Designing a minibinder against a Burkholderiales thioesterase

The chemical problem at this site on a Burkholderiales thioesterase is that greasy and charged groups sit side by side. Its strands expose isoleucines and phenylalanines among lysines, threonines, an arginine and a glutamate, while a neighboring loop offers backbone hydrogen bonds. A binder has to cover the nonpolar surface without stranding polar groups away from water. All structures and binding effects here come from generating and evaluating computer models, not from measurement.

Target sequence: MNKVAARQAFEQALNNHRPDFEAFFLARLLNLRFEYPDQHCVITFELEDFMFNPQGSLHGGIIATVMDISMGHLLNRLQGPGTTLEMKTQYVKAVRTGAIRCCGELIKLGQGISFLRSTMTDAEAEVVAFATATWKRLK

Starting binder, 74 residues: GDSDPPRTVYFDAEKDNDDEFDDVLDEFFEDEDDDSISVSAQSEYDEDDGSITEEVTIHFPKSGNVIIFRYTLR

In silico complex, binder last:
């Protein structure tokens, strides 16, 4: 693991985080960038080796985390904060280098319960993983 | 209320009215604590066209009521 890069990522997150949706510590640690085109949430980030499983590819837990963030941030923008009730993830291929794009989108926007999906793609636009989830609106 | 027999209500994203789903959800939530509901899901992959059909089941423990919401990803 590149310890210098890992320390820099951690220190930048400590220095720049705020308790909000685009700047919370985990978003800053992973250096996530957010865009909201046409009722989507698009997250982009660059892979760092501190994000890897012991076999040297992007950790499935981080993949799931970023997909969950993409869905939650979309829902928050449309109707305010929600919480994940359940999430299902399918892992399609390992990814080891390059830029990652993750797109959250609606299956159904409800007033109290919503259904969302997310798709993560690599730099060649090939699918890395996809998810569906059920979200409950917070009061 | 609590003595009424449990109801199971089905919704299909391709066929059913969104307003009906929200209305039934509001009705079923009336007698429940927010943190008491449980959700499960089942997925079925269609090898022929690559689609995934999911059924999400929402359980309301006090009444025994159930909502099943179905959608297909293509």
């Amino acid at each position: 693991m590149n310890k210098v890069a890992a320390r820099q990522a951690f220190e930048q997150a400590l220095n720049n985080h705020r308790p909000d949706f685009e700047a919370f510590f985990l978003a800053r640690l992973l250096n996530l960038r957010f865009e909201y085109p046409d009722q989507h949430c698009v997250i982009t980030f660059e892979l760092e080796d501190f994000m890897f499983n012991p076999q040297g590819s992007l950790h499935g837990g981080i993949i799931a985390t970023v997909m969950d963030i993409s869905m939650g941030h979309l829902l928050n923008r449309l109707q305010g904060p929600g919480t994940t009730l359940e999430m299902k993830t399918q892992y399609v291929k390992a990814v080891r280098t390059g830029a990652i794009r993750c797109c959250g989108e609606l299956i159904k926007l409800g007033q109290g319960i919503s259904f969302l999906r997310s798709t993560m793609t690599d730099a060649e636009a090939e699918v890395v993983a996809f998810a569906t989830a059920t979200w409950k609106r917070l009061k | 209320g609590d003595s009424d027999p449990p109801r199971t209500v089905y919704f299909d994203a391709e066929k059913d009215n969104d307003d009906e789903f929200d209305d039934v959800l509001d009705e079923f939530f009336e007698d429940e604590d927010d943190d008491s509901i449980s959700v499960s899901a089942q997925s079925e992959y269609d090898e022929d066209d690559g689609s995934i059909t999911e059924e999400v089941t929402i359980h309301f423990p006090k009444s025994g009521n159930v909502i099943i919401f179905r959608y297909t990803l293509r």

The binder meets the target with its first helix, a loop and strands 2 to 4. Each step modifies the running best, which at first is the starting design.

1. Binder Ala41 goes to Ile and Phe69 to Leu. Ala41, on strand 2, rests against target Lys88, while Phe69, on strand 4, lies against target Lys108 and Phe115. The pair leaves the predicted hold on the target far looser than that of the running best, and is dropped. No reliable bound arrangement emerges, so there are no new contacts to read, and neither substitution can be blamed alone.

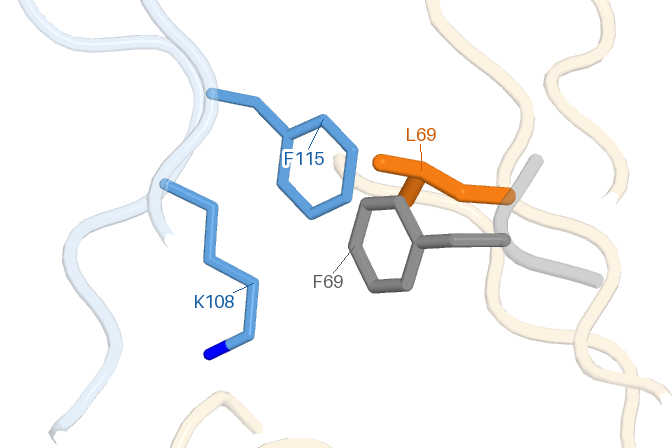
Binder Phe69 to Leu, with the old side chain in gray, the new one in orange, and target Lys108 and Phe115 in blue. Each close-up shows one of several predicted models, with close polar atoms joined by dashes; the text follows the consensus of the predictions, so the two can differ.

2. Binder Val39, on strand 2, goes to Ser. The valine touches target Leu85, Glu86 and Thr134. The computed consequence for complex formation is a loss, so Val39 stays. Serine reaches only Leu85 of those three, which suggests that a small polar group covers this stretch of strand less well than a branched hydrocarbon.

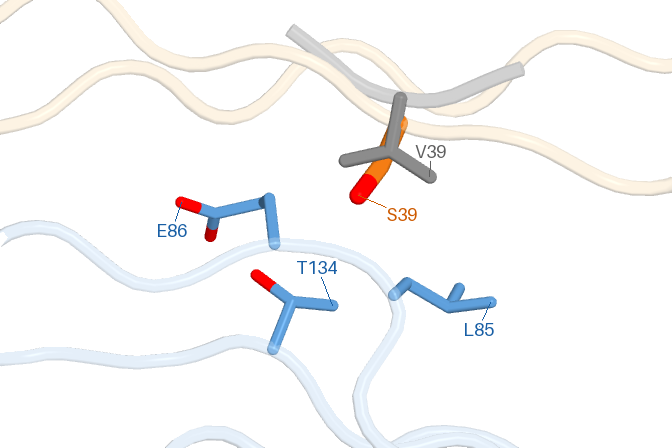
Binder Val39 to Ser, beside target Leu85, Glu86 and Thr134.

3. Binder Phe21 goes to Tyr and Ala41 to Val. Phe21 reaches from the helix to target Lys108, Ile113 and Phe115, and Ala41 meets target Lys88. Think of this pair as a predicted upgrade to binding; it becomes the running best. Tyr21 lies against target Lys108 and Gly110 and hydrogen bonds to the Ile113 backbone, while Val41 touches target Glu86 as well as Lys88. An aromatic ring with a polar anchor and fuller packing on strand 2 are both plausible reasons, but their contributions cannot be separated.

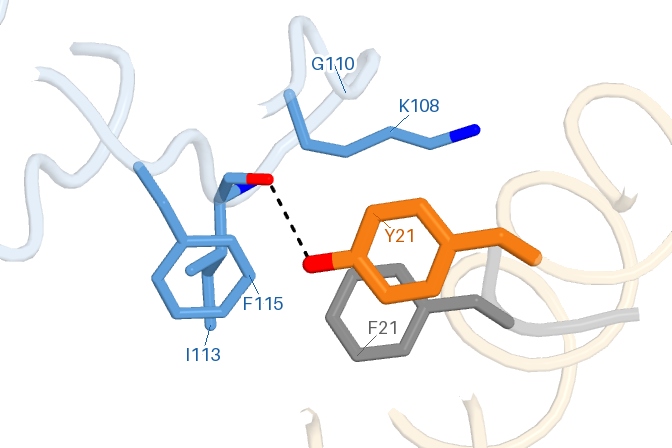
Binder Phe21 to Tyr, with target Lys108, Gly110, Ile113 and Phe115.

4. Binder Val56 goes to Gln and Tyr71 to Glu. Val56, on strand 3, touches target Phe115, and Tyr71, on strand 4, spans target Ile107, Phe115 and Thr132. Predicted affinity declines steeply from the running best, and neither substitution is kept. The model cannot place the binder with confidence, perhaps because two strongly polar side chains now face a largely hydrophobic patch.

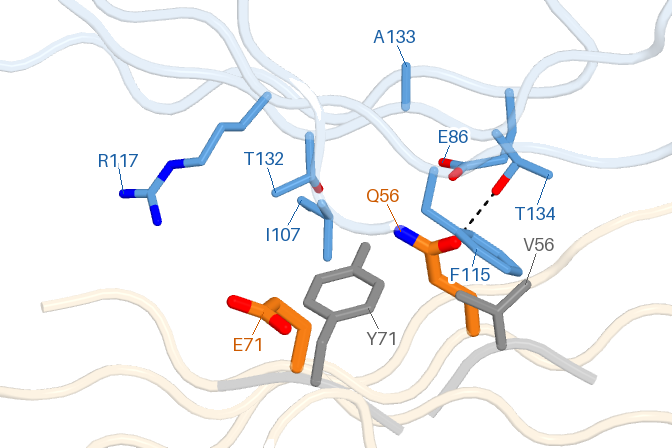
Binder Tyr71 to Glu and Val56 to Gln, among target residues including Ile107, Phe115, Thr132 and Thr134.

5. Binder Leu73, on strand 4, goes to Gln. The leucine sits against target Arg117 and Thr132. This leaves the modelled grip much weaker, so Leu73 remains. Glutamine meets target Phe130 instead, and binder Tyr71 gains a hydrogen bond to target Thr132 while losing contact with Phe115. The new bond apparently does not repay the disturbed packing.

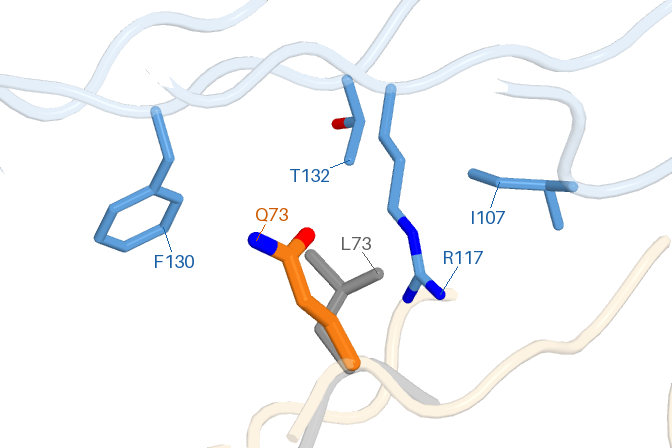
Binder Leu73 to Gln, near target Ile107, Arg117, Phe130 and Thr132.

6. Binder Glu54, on strand 3, goes to His. The glutamate lies along target Lys88, forms a salt bridge with it and hydrogen bonds to target Thr132. The expected effect on complex formation is a large loss, and Glu54 is retained. Histidine still touches the lysine but makes neither polar interaction, and binder Ile52 parts from target Phe130. This position probably needs the charge and hydrogen bonding of a carboxylate.

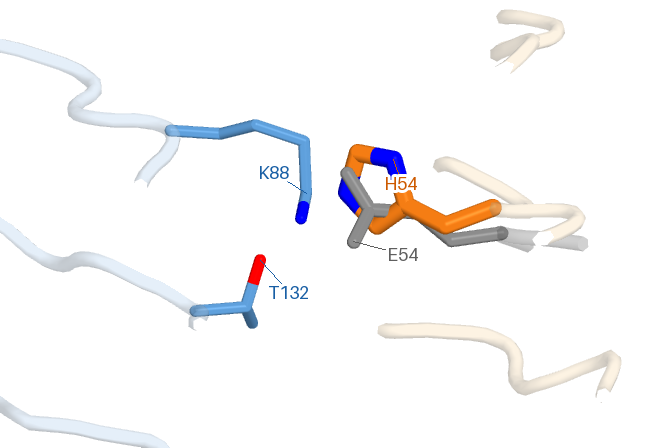
Binder Glu54 to His, facing target Lys88 and Thr132.

7. Binder Leu25, a helix residue touching target Ile113, goes to Ser. Treat this as about neutral for predicted binding; the running best keeps its leucine. Serine hydrogen bonds to the backbone of target Gly112 and Ile113, while binder Asp22 loses its contacts with target Gln111. Gains and losses along the target loop seem to cancel.

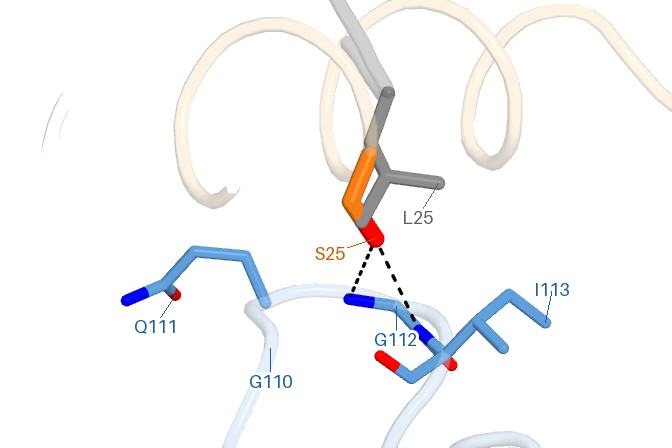
Binder Leu25 to Ser, alongside target Gly110, Gln111, Gly112 and Ile113.

8. Binder Tyr71 goes to Asp, replacing the ring that covers target Ile107, Phe115 and Thr132. Computed affinity falls far below the running best, and the substitution is discarded. No dependable complex is predicted. Unlike step 4, this isolates position 71, where a short charged side chain is likely a poor replacement for a broad ring over nonpolar surface.

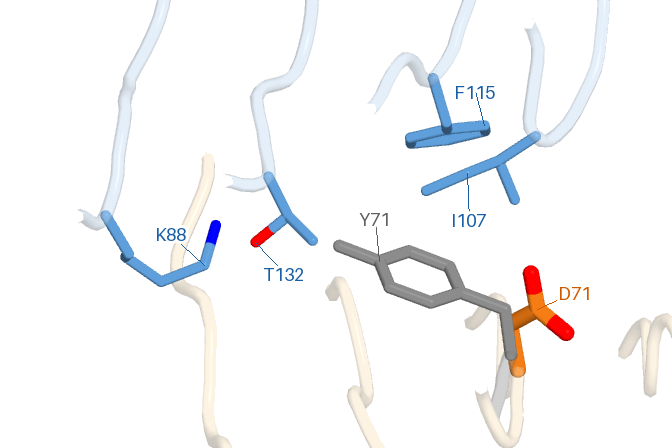
Binder Tyr71 to Asp, laid onto the earlier design's pose, with target Lys88, Ile107, Phe115 and Thr132.

9. Binder Asn17 goes to Arg and Asp22 to Glu. Asn17, in a loop, only grazes target Lys108, whereas Asp22, on the helix, touches target Gln111 and hydrogen bonds to its backbone. Together they leave the predicted hold far looser, and both are dropped. Arg17 finds no consistent partner. Glu22 keeps the Gln111 interactions and adds target Gly110, but binder Tyr21 loses both that glycine and its bond to the target Ile113 backbone. The longer acid may displace the tyrosine, or the arginine may be unwelcome near a lysine.

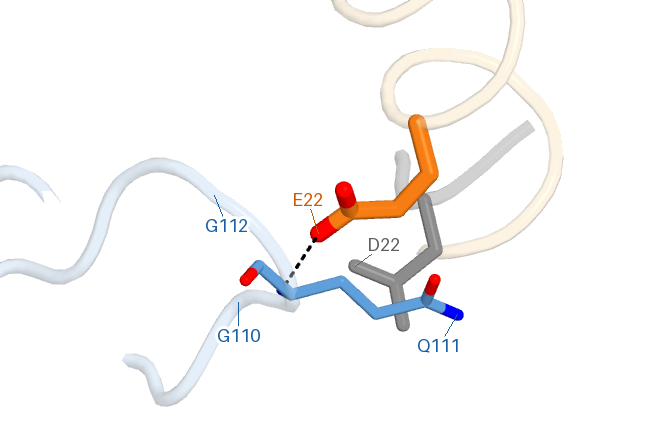
Binder Asp22 to Glu, next to target Gly110, Gln111 and Gly112.

10. Binder Tyr71, lying across target Ile107, Phe115 and Thr132, goes to Thr. For complex formation the prediction is a heavy loss, so the tyrosine stays. Threonine merely brushes target Ile107, and binder Leu73 loses target Arg117. Since an uncharged replacement also fares badly, the missing ring is a likelier common explanation at position 71 than negative charge alone.

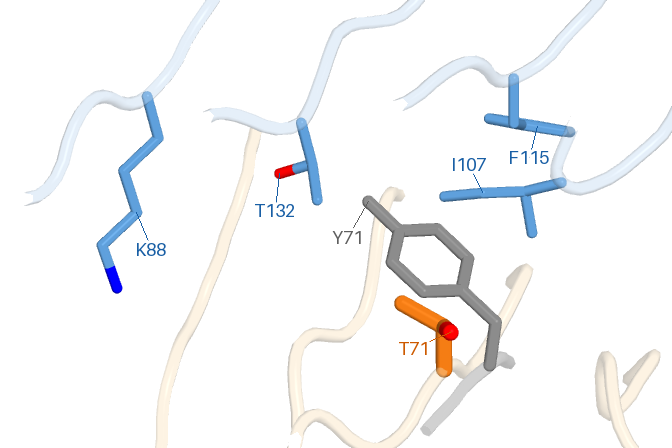
Binder Tyr71 to Thr, with target Lys88, Ile107, Phe115 and Thr132.

11. Binder Leu25, in contact with target Ile113, goes to Phe. Think of this as a downgrade to modelled binding, and it is not carried forward. The ring touches target Gly112 and Ile113, but binder Phe29 loses target Ile113 and binder Ile37 loses target Lys136. Extra bulk here may keep neighboring side chains from settling onto the target.

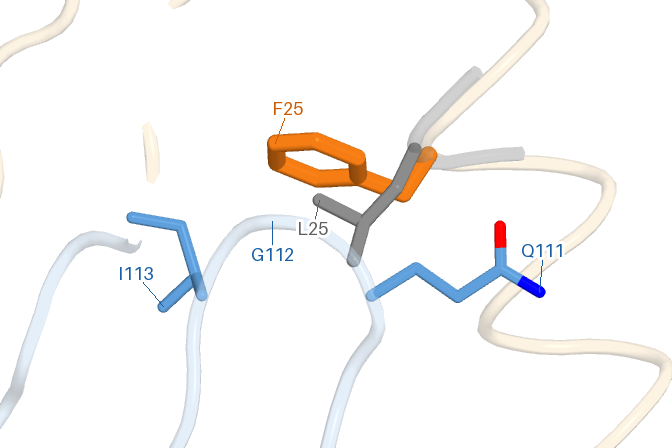
Binder Leu25 to Phe, beside target Gln111, Gly112 and Ile113.

12. Binder Phe29, which meets target Ile113 from further along the helix, goes to Leu. Predicted affinity shows no real departure from the running best, which is left unchanged. Leu29 has no persistent target contact, while binder Leu25 picks up target Gly112. The ring at position 29 appears to contribute little that cannot be made up nearby.

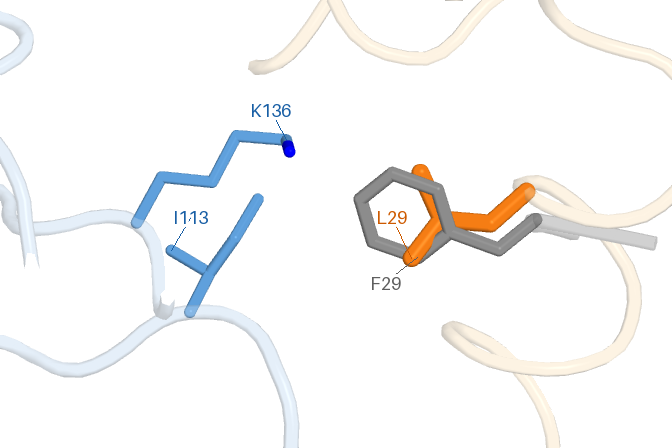
Binder Phe29 to Leu, shown with target Ile113 and Lys136.

13. Binder Asp26 goes to Glu and Phe69 to Trp. Asp26, on the helix, skims target Gln111, and Phe69 rests on target Lys108 and Phe115. The pair makes the computed hold much looser and is set aside. Both new residues keep their predecessors' partners, yet binder Tyr21 and Asp22 lose their hydrogen bonds to the target backbone. The larger ring may be nudging the helix, although the paired change leaves that uncertain.

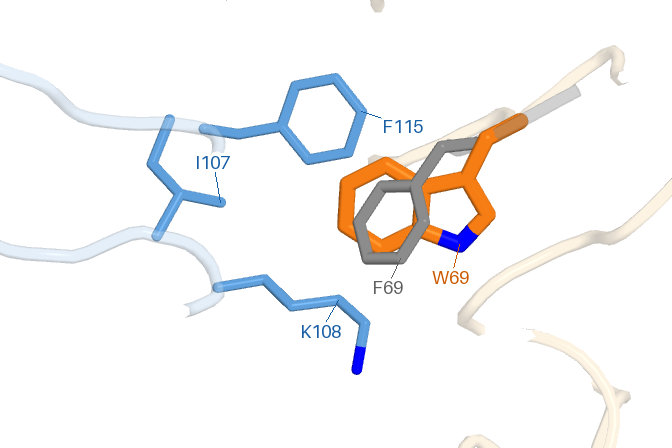
Binder Phe69 to Trp, near target Ile107, Lys108 and Phe115.

14. Binder Leu73, against target Arg117 and Thr132, goes to His. The modelled consequence is a large loss in complex formation, so leucine is kept. Like glutamine in step 5, histidine trades those partners for target Phe130, and here binder Asp22 also loses its bond to the target Gln111 backbone. Two polar replacements behaving alike suggest a preference for aliphatic packing, which even an arginine can accept along its hydrocarbon stem.

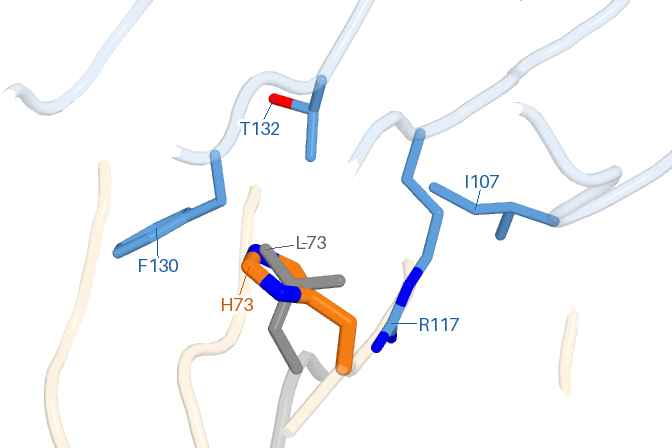
Binder Leu73 to His, among target Ile107, Arg117, Phe130 and Thr132.

15. Binder Glu54 goes to Arg and Phe69 to Gln. Glu54 pairs with target Lys88 and Thr132, and Phe69 covers target Lys108 and Phe115. Count this as a major downgrade to predicted binding, with neither substitution retained. The model finds no convincing placement. Putting a positive charge beside the target's Lys88 and taking a ring off its Phe115 could each be costly.

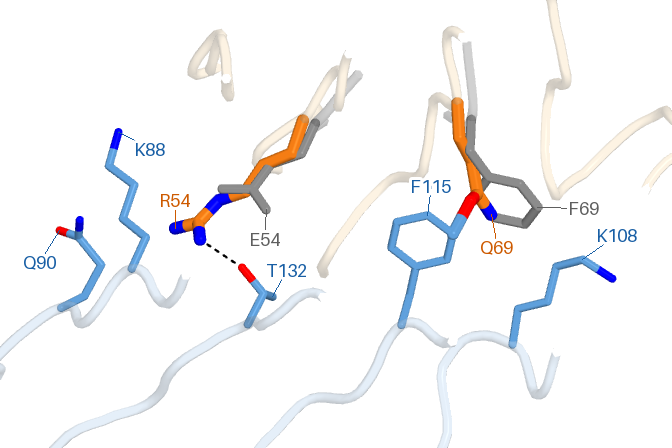
Binder Glu54 to Arg and Phe69 to Gln, with target Lys88, Gln90, Lys108, Phe115 and Thr132.

16. Binder Leu25, resting on target Ile113, goes to Val. Expected affinity improves, and this variant becomes the running best. Valine keeps the same partner, while binder Tyr21 loses target Gly110 and binder Ile37 loses target Lys136, so the contacts do not explain the gain. A compact nonpolar group may simply fit best, which would agree with the neutral serine and the unfavorable phenylalanine.

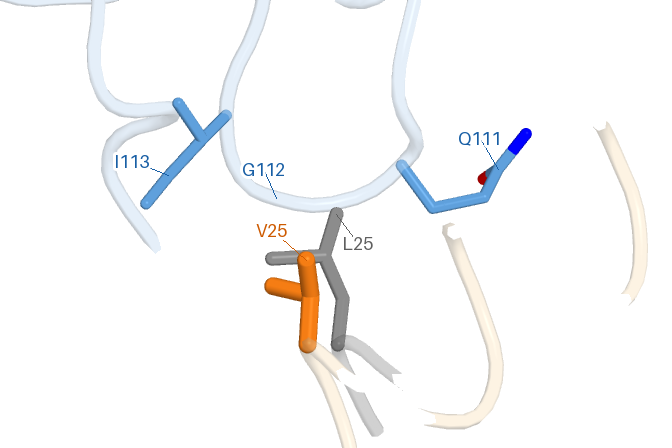
Binder Leu25 to Val, next to target Gln111, Gly112 and Ile113.

17. Binder Asp22 goes to Ser. The aspartate touches target Gln111 and hydrogen bonds to its backbone. This leaves the predicted hold far looser than that of the new running best, so Asp22 stays. Serine makes no lasting contact with the target, probably because it is too short to reach the loop.

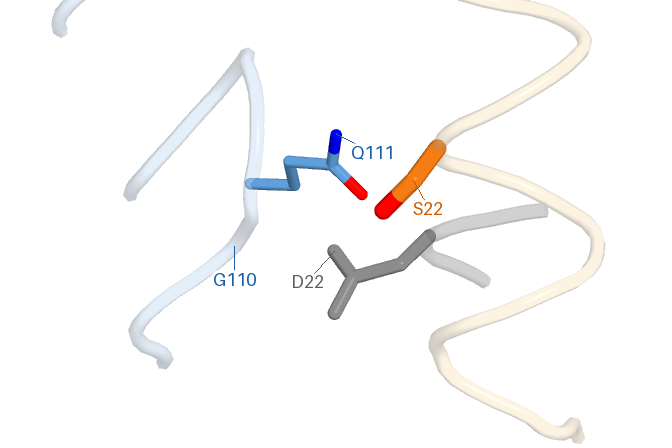
Binder Asp22 to Ser, shown with target Gly110 and Gln111.

18. Binder Val56 goes to Gln and Phe69 to Tyr. Both original residues touch target Phe115, and Phe69 also meets target Lys108. The computed result for complex formation is a loss, and the pair is not adopted. The new side chains keep those partners, but binder Tyr71 and Leu73 both lose target Thr132. Added polarity around the target's Phe115 may be responsible, though neither substitution is tested alone.

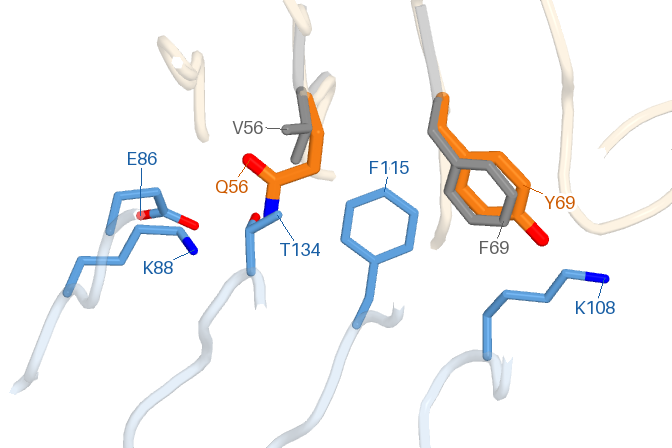
Binder Val56 to Gln and Phe69 to Tyr, with target Glu86, Lys88, Lys108, Phe115 and Thr134.

The best design overall comes from step 16 and carries Phe21 to Tyr, Leu25 to Val and Ala41 to Val. It is predicted to bind far better than the start, with a confidently modelled interface.

Final binder: GDSDPPRTVYFDAEKDNDDEYDDVVDEFFEDEDDDSISVSVQSEYDEDDGSITEEVTIHFPKSGNVIIFRYTLR

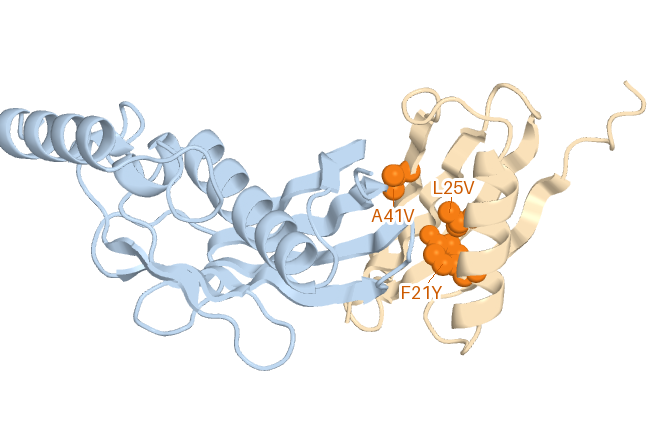
The whole final complex, with the target in pale blue, the binder in pale orange and the side chains that differ from the start as orange spheres.

For this target, the predictions favor a hydrophobic center with specific polar anchors around it. At the center, they favor an aromatic ring at binder position 71, over target Ile107 and Phe115, and leucine at 73. Binder Val56 and Phe69 complete the cover of that phenylalanine, though the evidence for them comes only from paired substitutions. On strand 2, valine at 39 suits target Leu85 and Glu86.

The favored anchors are binder Glu54, for target Lys88 and Thr132, and binder Asp22, for the target Gln111 backbone. Binder Tyr21 adds another backbone hydrogen bond and is favored jointly with Val41. Against target Ile113, binder position 25 does best with compact valine, while 29 accepts either phenylalanine or leucine. The models argue against removing either acidic anchor, replacing the ring at 71 with a small or acidic side chain, making 39 or 73 polar, and adding bulk at 25.